User: The target is a phage protein from Ralstonia, possibly just one domain of it.

Target sequence: MSTQIEALKSLQLNQAVLAGKIIEVNALEQGGYATVIAQPARDEYHSPGRVNVISARRLGNKDDVVRVLVECGGYGQRVNGAKGQWMKTINTYRAVE

Starting nanobody: QVQLQESGGGLVQAGGSLRLSCAASGRTSGIQAMGWFRQAPGKEREFVAAIDLYDDDTNYADSVKGRFTISRDNAKNTVYLQMNSLKPEDTAVYYCAASKVYYSKGRFDYWGQGTQVTVSS

Where does the nanobody sit?

Advisor: Its CDR3 loop pairs with a target strand around V65, V66 and R67, while CDR1 and CDR2 also reach R67. Numbering runs sequentially along each chain, not by an antibody scheme. All structures and binding effects here are computed, not measured.

User: Each step builds on the best design so far. True or false: Q32I with Y102W would boost the nanobody's predicted affinity.

Advisor: False; predicted affinity goes down. Q32 in CDR1 hydrogen-bonds to the target's R67, and Y102 in CDR3 lies against R67 and pairs with its backbone. Isoleucine lacks glutamine's polar group, which may matter, but the variant has no reliable pose to inspect.

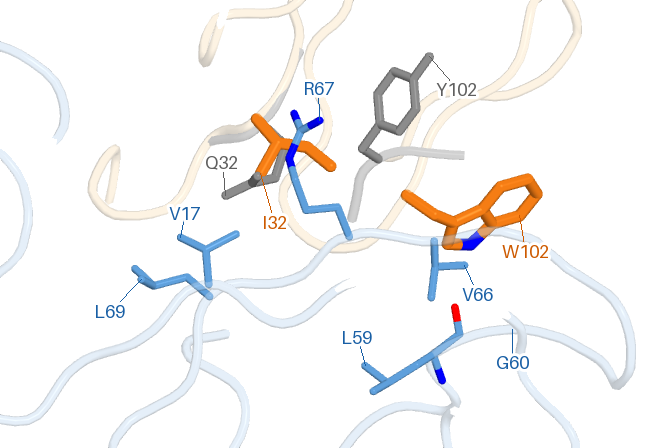
Y102W and Q32I overlaid on the earlier pose near V17, V66 and R67, with old side chains gray, new ones orange and target residues blue. Here and below, any dashes link polar atoms that lie close in one sampled model; some don't hold up in repeat predictions, and the text doesn't count them.

User: Does Q32I with K100Y reduce the predicted affinity?

Advisor: Yes, it reduces it. Besides losing Q32's polar group, this removes a positive CDR3 side chain resting against the target's acidic E97. Either could contribute, as the new placement is uncertain.

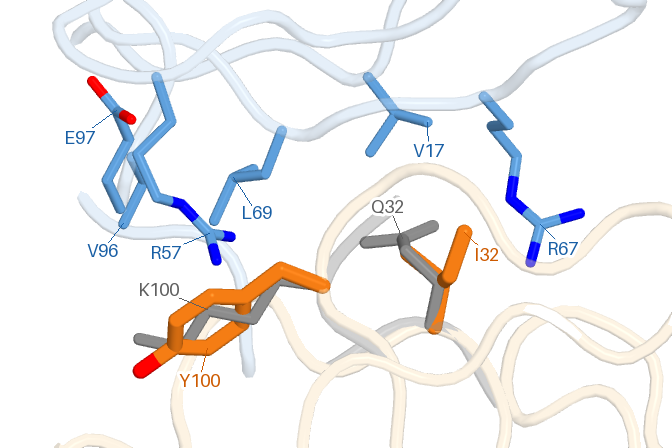
Q32I and K100Y overlaid on the earlier pose near target R67 and E97.

User: Does D55M with Y102W impair modelled binding?

Advisor: Yes, modelled binding is impaired. D55 in CDR2 only grazes the target's T3, while Y102 sits centrally against R67. No dependable complex emerges, so the cause stays open.

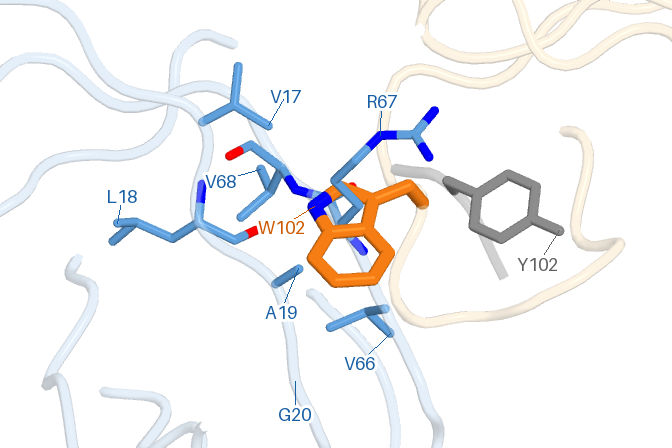
Y102W overlaid on the earlier pose near target V66, R67 and V68.

User: True or false: K100R with R107G would raise predicted affinity.

Advisor: False; it falls in the prediction. Arginine keeps the positive charge near the target's E97, but glycine cannot make the salt bridge from CDR3's R107 to target D64. That is a plausible cost, though no trustworthy pose confirms it.

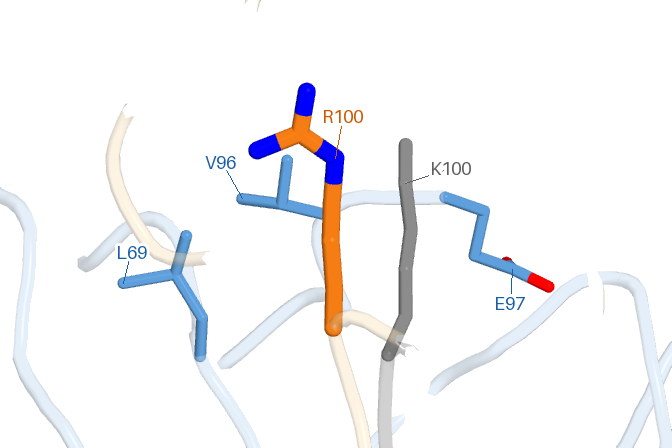
K100R near target L69, V96 and E97.

User: Does Y102H with S104K lower the expected affinity?

Advisor: Yes, it lowers it. These CDR3 residues pair backbone to backbone with target R67 and V65, respectively. A smaller ring and a long, charged neighbour might disturb that pairing, but the variant cannot be placed reliably.

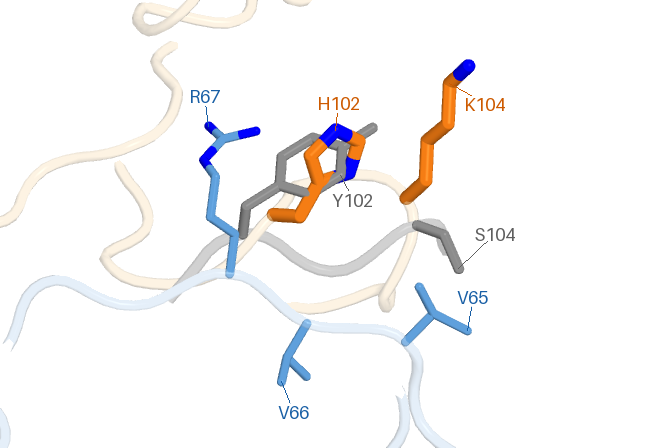
Y102H and S104K overlaid on the earlier pose beside target V65, V66 and R67.

User: Does Q32R with Y102F weaken computed binding?

Advisor: Yes, computed binding is weaker. Phenylalanine only removes a hydroxyl, while arginine puts a positive charge where Q32 hydrogen-bonds to the target's positive R67. Repulsion is possible, though the pose is too uncertain to tell.

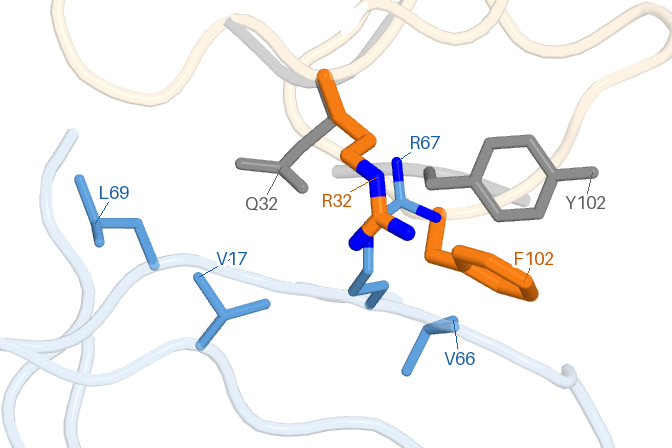
Y102F and Q32R overlaid on the earlier pose near target V17 and R67.

User: True or false: D55Y with D56G would boost predicted affinity.

Advisor: True, predicted affinity goes up, and both substitutions carry forward. These CDR2 aspartates previously just brushed the target's T3. Now Y55 lies against R67, where a ring can suit arginine's flat, charged end, and G56 skims L8.

The pose also shifts. The nanobody's Q32 loses its hydrogen bonding to R67, and Y54 leaves that residue. In exchange, I31 and L53 gain backbone hydrogen bonds to the target's K9, with L53 also nestling against it. This new foothold may explain the gain, but neither substitution earns sole credit.

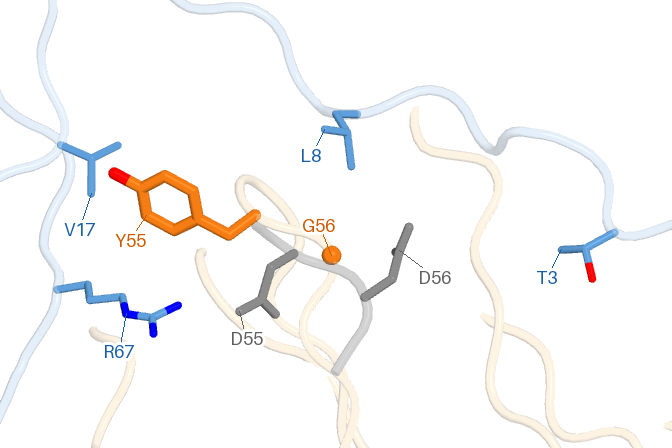
D55Y and D56G with target T3, L8, V17 and R67.

User: Does G56D with S99N reduce predicted affinity?

Advisor: Yes, it reduces it sharply. G56 lightly touches the target's L8, and S99 in CDR3 has no lasting target contact. Glycine may give CDR2 room or flexibility that aspartate cannot, but no reliable pose is available to check.

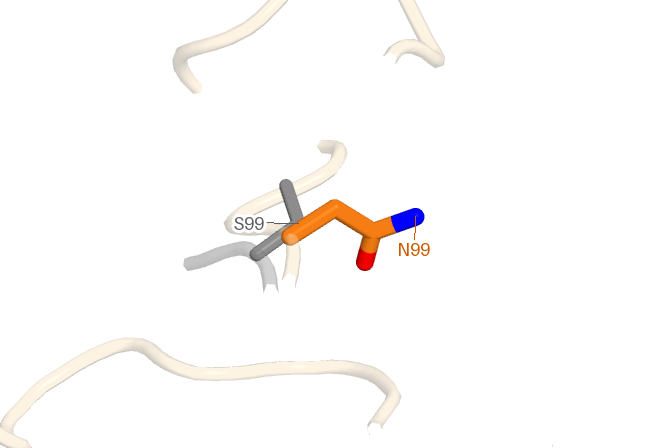
S99N overlaid on the earlier pose, with no target residue close enough to draw.

User: Does D57S with Y102L impair modelled binding?

Advisor: Yes, modelled binding suffers. Before, D57 in CDR2 forms a salt bridge with the target's R67, and Y102 pairs with R67's backbone. The variant binds differently in the model: S57 meets target G31, while L102 rests against I54 and Y75 and hydrogen-bonds to Y75 through backbone. Loosening the hold on R67 may allow the move.

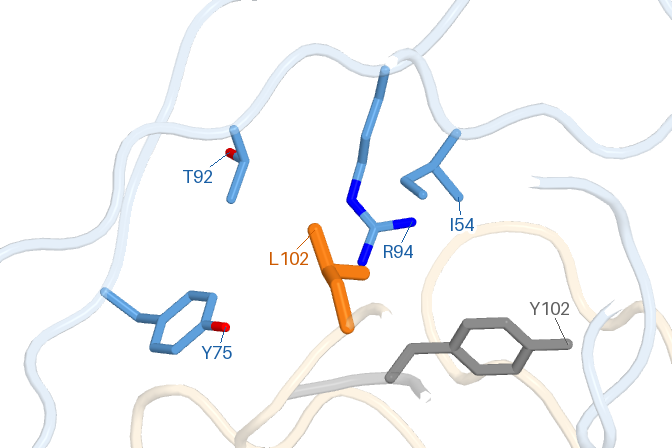
Y102L near target I54 and Y75, with the old binder overlaid on the new pose.

User: True or false: Y102R with D109G would increase expected affinity.

Advisor: False; expected affinity drops steeply. Arginine replaces a ring beside the target's positive R67, and glycine removes the salt bridge from CDR3's D109 to target R57. Both look electrostatically unfavorable, although the resulting placement is unclear.

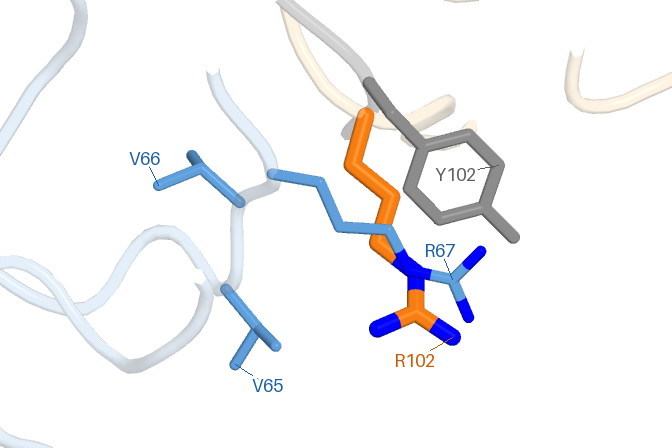
Y102R overlaid on the earlier pose beside target V65, V66 and R67.

User: Does D52F with L53R lower predicted affinity?

Advisor: Yes, it lowers it greatly. In CDR2, D52 makes a salt bridge with the target's R67, and L53 lies along K9. Removing the acid and adding a positive charge beside a lysine could both hurt. The model settles on no convincing pose.

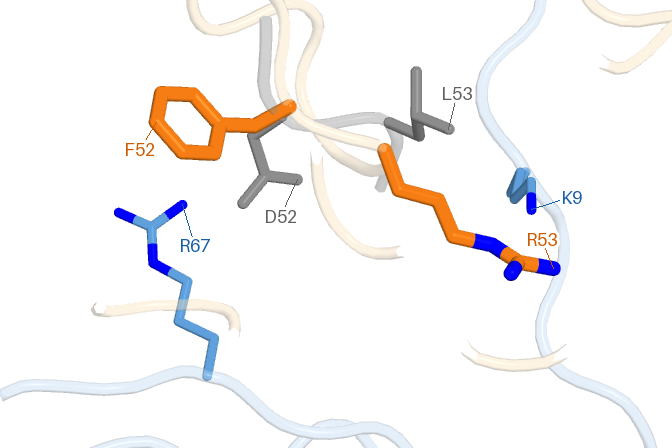
D52F and L53R overlaid on the earlier pose near target K9 and R67.

User: Does I51R with Y103G impair computed binding?

Advisor: Yes, computed binding is badly impaired. I51 in CDR2 makes no consistent target contact, so arginine there might disturb the nanobody itself. Y103 in CDR3 covers the target's V66 and hydrogen-bonds to L59's backbone, and glycine has no side chain for either job. The new pose remains unresolved.

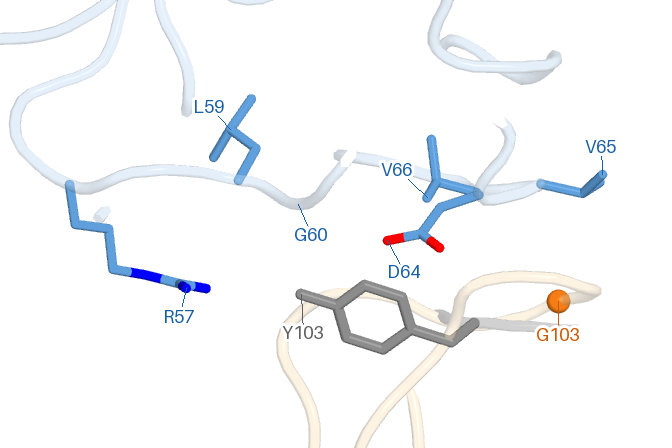
Y103G overlaid on the earlier pose near target L59, D64 and V66.

User: True or false: Q32I with Y102W, now on the design carrying Y55 and G56, would boost predicted affinity.

Advisor: True, predicted affinity rises, and both are kept. Q32 by now merely leans on the target's R67, whereas I32 reaches V17 and V68 as well. W102 retains tyrosine's contact and backbone pairing with R67 and adds V66.

This same pair ranks worse on the starting design. A likely difference is that the shifted pose has already given up Q32's hydrogen bonding, so extra hydrophobic contact comes at little cost.

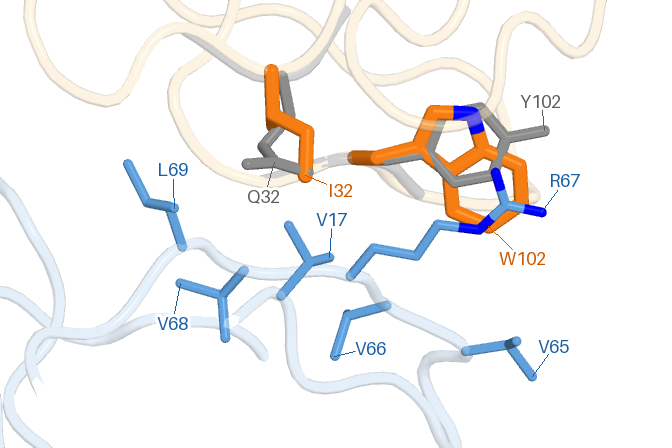
Q32I and Y102W with target V17, V66, R67 and V68.

User: Does D57E with K105D reduce predicted affinity?

Advisor: No, it raises it, and both carry forward. The longer E57 preserves the salt bridge to the target's R67. In CDR3, K105 has no persistent target contact, while D105 sits near target D64, an unfavorable meeting of like charges. However, the nanobody's R107 regains its salt bridge with D64. That may outweigh the repulsion, though the contacts do not fully explain the gain.

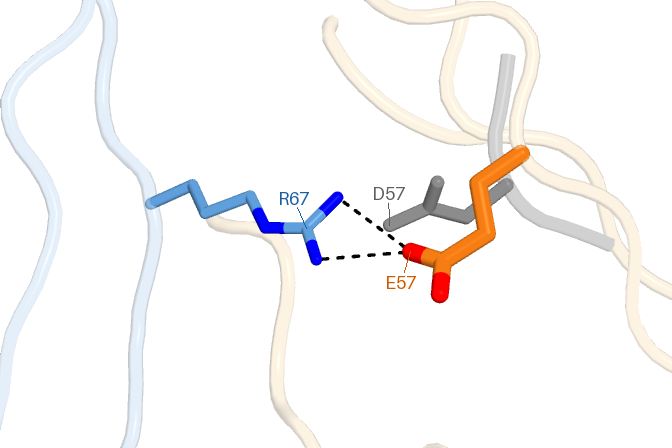
D57E beside target R67.

User: Does E57Y with W102S impair modelled binding?

Advisor: Yes, modelled binding is much weaker. Tyrosine cannot make E57's salt bridge to the target's R67, and serine is too small to cover V66 and R67 as W102 does. Those losses may explain why no credible pose appears.

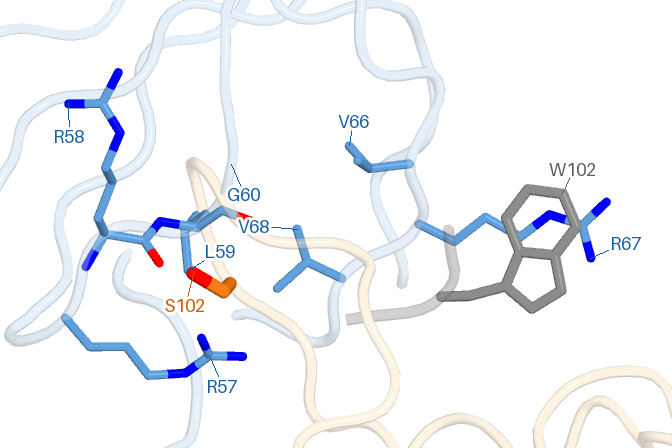
W102S overlaid on the earlier pose near target L59, V66 and R67.

User: True or false: G56D with K100Y would improve expected affinity.

Advisor: False; expected affinity falls a long way. D56 presses against the target's L8, which glycine only skims, and Y100 touches E97 as lysine does. Contact persists, but the chemistry seems poorer: an acid meets a hydrophobic residue, and E97 loses a positive neighbour.

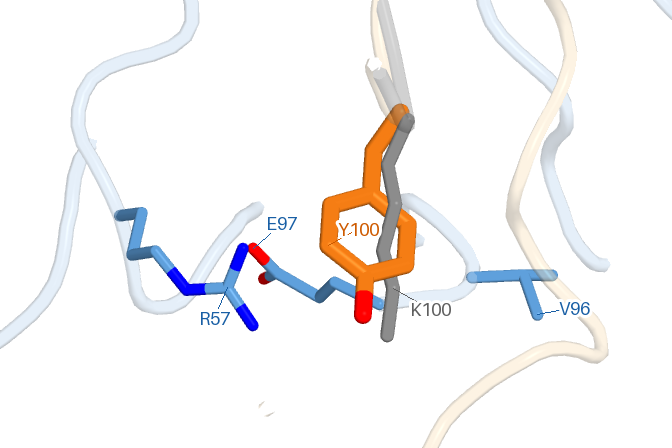
K100Y near target R57, V96 and E97.

User: Does I31Q with W102A lower predicted affinity?

Advisor: Yes, by a wide margin. I31 in CDR1 has a backbone hydrogen bond to the target's K9, which glutamine could in principle keep. Alanine removes the ring covering V66 and R67. That seems the more obvious cost, but the pose is unreliable and the effects cannot be separated.

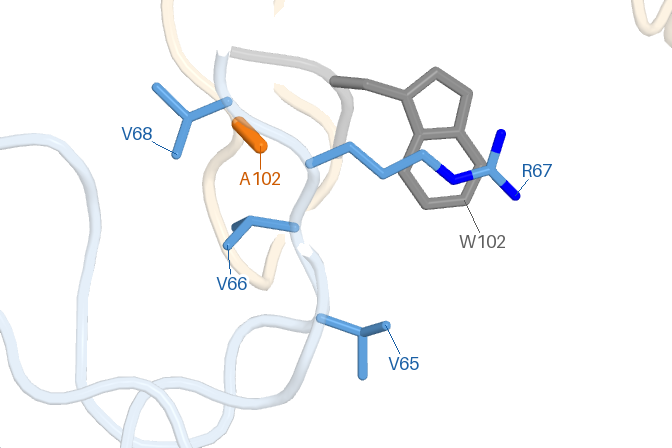
W102A overlaid on the earlier pose beside target V66, R67 and V68.

User: Does L53F with R107H weaken computed binding?

Advisor: Yes, computed binding weakens severely. Phenylalanine adds bulk where L53 pairs with the target's K9, and histidine, shorter and mostly neutral, is a poor substitute in R107's salt bridge to D64. Either may contribute; the model cannot place this variant with confidence.

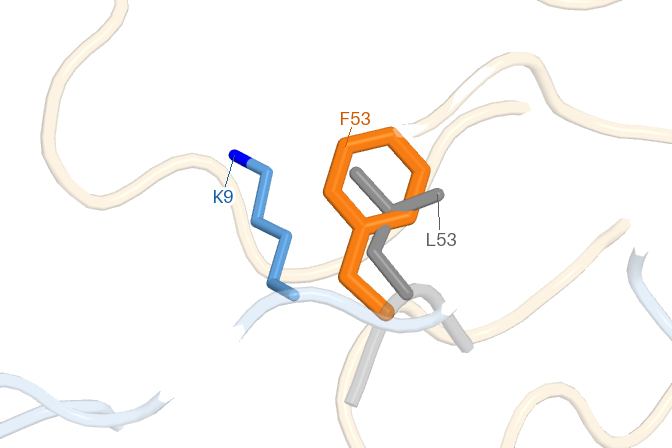
L53F overlaid on the earlier pose beside target K9.

User: True or false: L53W with Y103I would boost predicted affinity.

Advisor: False; predicted affinity drops markedly. W53 still touches the target's K9 but loses leucine's backbone pairing. I103 rests against D64, giving up tyrosine's contacts with L59 and V66. Elsewhere, the nanobody loses I31's hydrogen bond to K9, Y55's contact with R67 and framework R72's hydrogen bond to A7's backbone. The substitutions appear to loosen both sides of the interface.

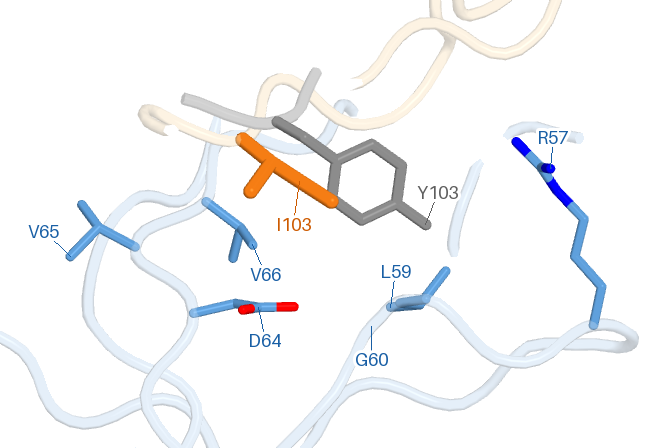
Y103I near target L59, D64 and V66.

User: Which design is best overall?

Advisor: The one carrying Q32I, D55Y, D56G, D57E, Y102W and K105D. Its predicted binding is far better than the starting design's, though confidence in the interface is only moderate.

Final sequence: QVQLQESGGGLVQAGGSLRLSCAASGRTSGIIAMGWFRQAPGKEREFVAAIDLYYGETNYADSVKGRFTISRDNAKNTVYLQMNSLKPEDTAVYYCAASKVWYSDGRFDYWGQGTQVTVSS

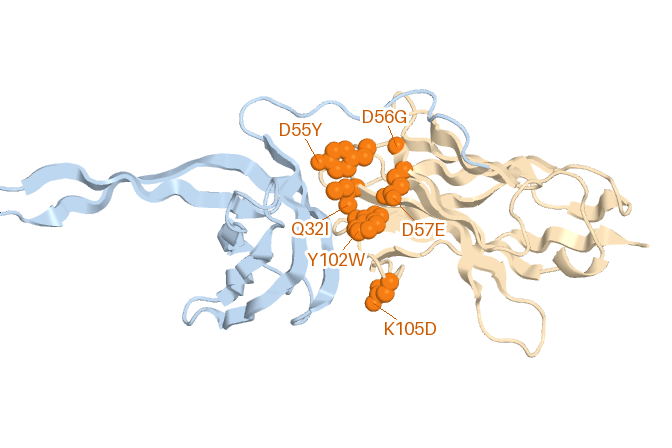
The final complex, with the target pale blue, the binder pale orange and side chains that differ from the start as orange spheres.

User: What does this target want from a binder?

Advisor: The predictions favor surrounding the target's R67 with acids at binder positions 52 and 57 and aromatic rings at 55 and 102. In the shifted pose, they favor isoleucine at 32 with tryptophan at 102, covering the target's V17, V66 and V68.

They also favor backbone pairing, from binder 102 and 104 to target R67 and V65, and from L53 to K9, with glycine nearby at 56. Y103 supplies a ring for V66 and a hydrogen bond to L59. Around the edge, the binder's K100, R107 and D109 complement the target's E97, D64 and R57.

The predictions disfavor variants that remove those complementary charges, add positive charge near R67 or K9, enlarge 53, restore aspartate at 56, or drop the rings at 102 and 103. Every step changes a pair of residues, so these preferences are inferences, and they can depend on the pose.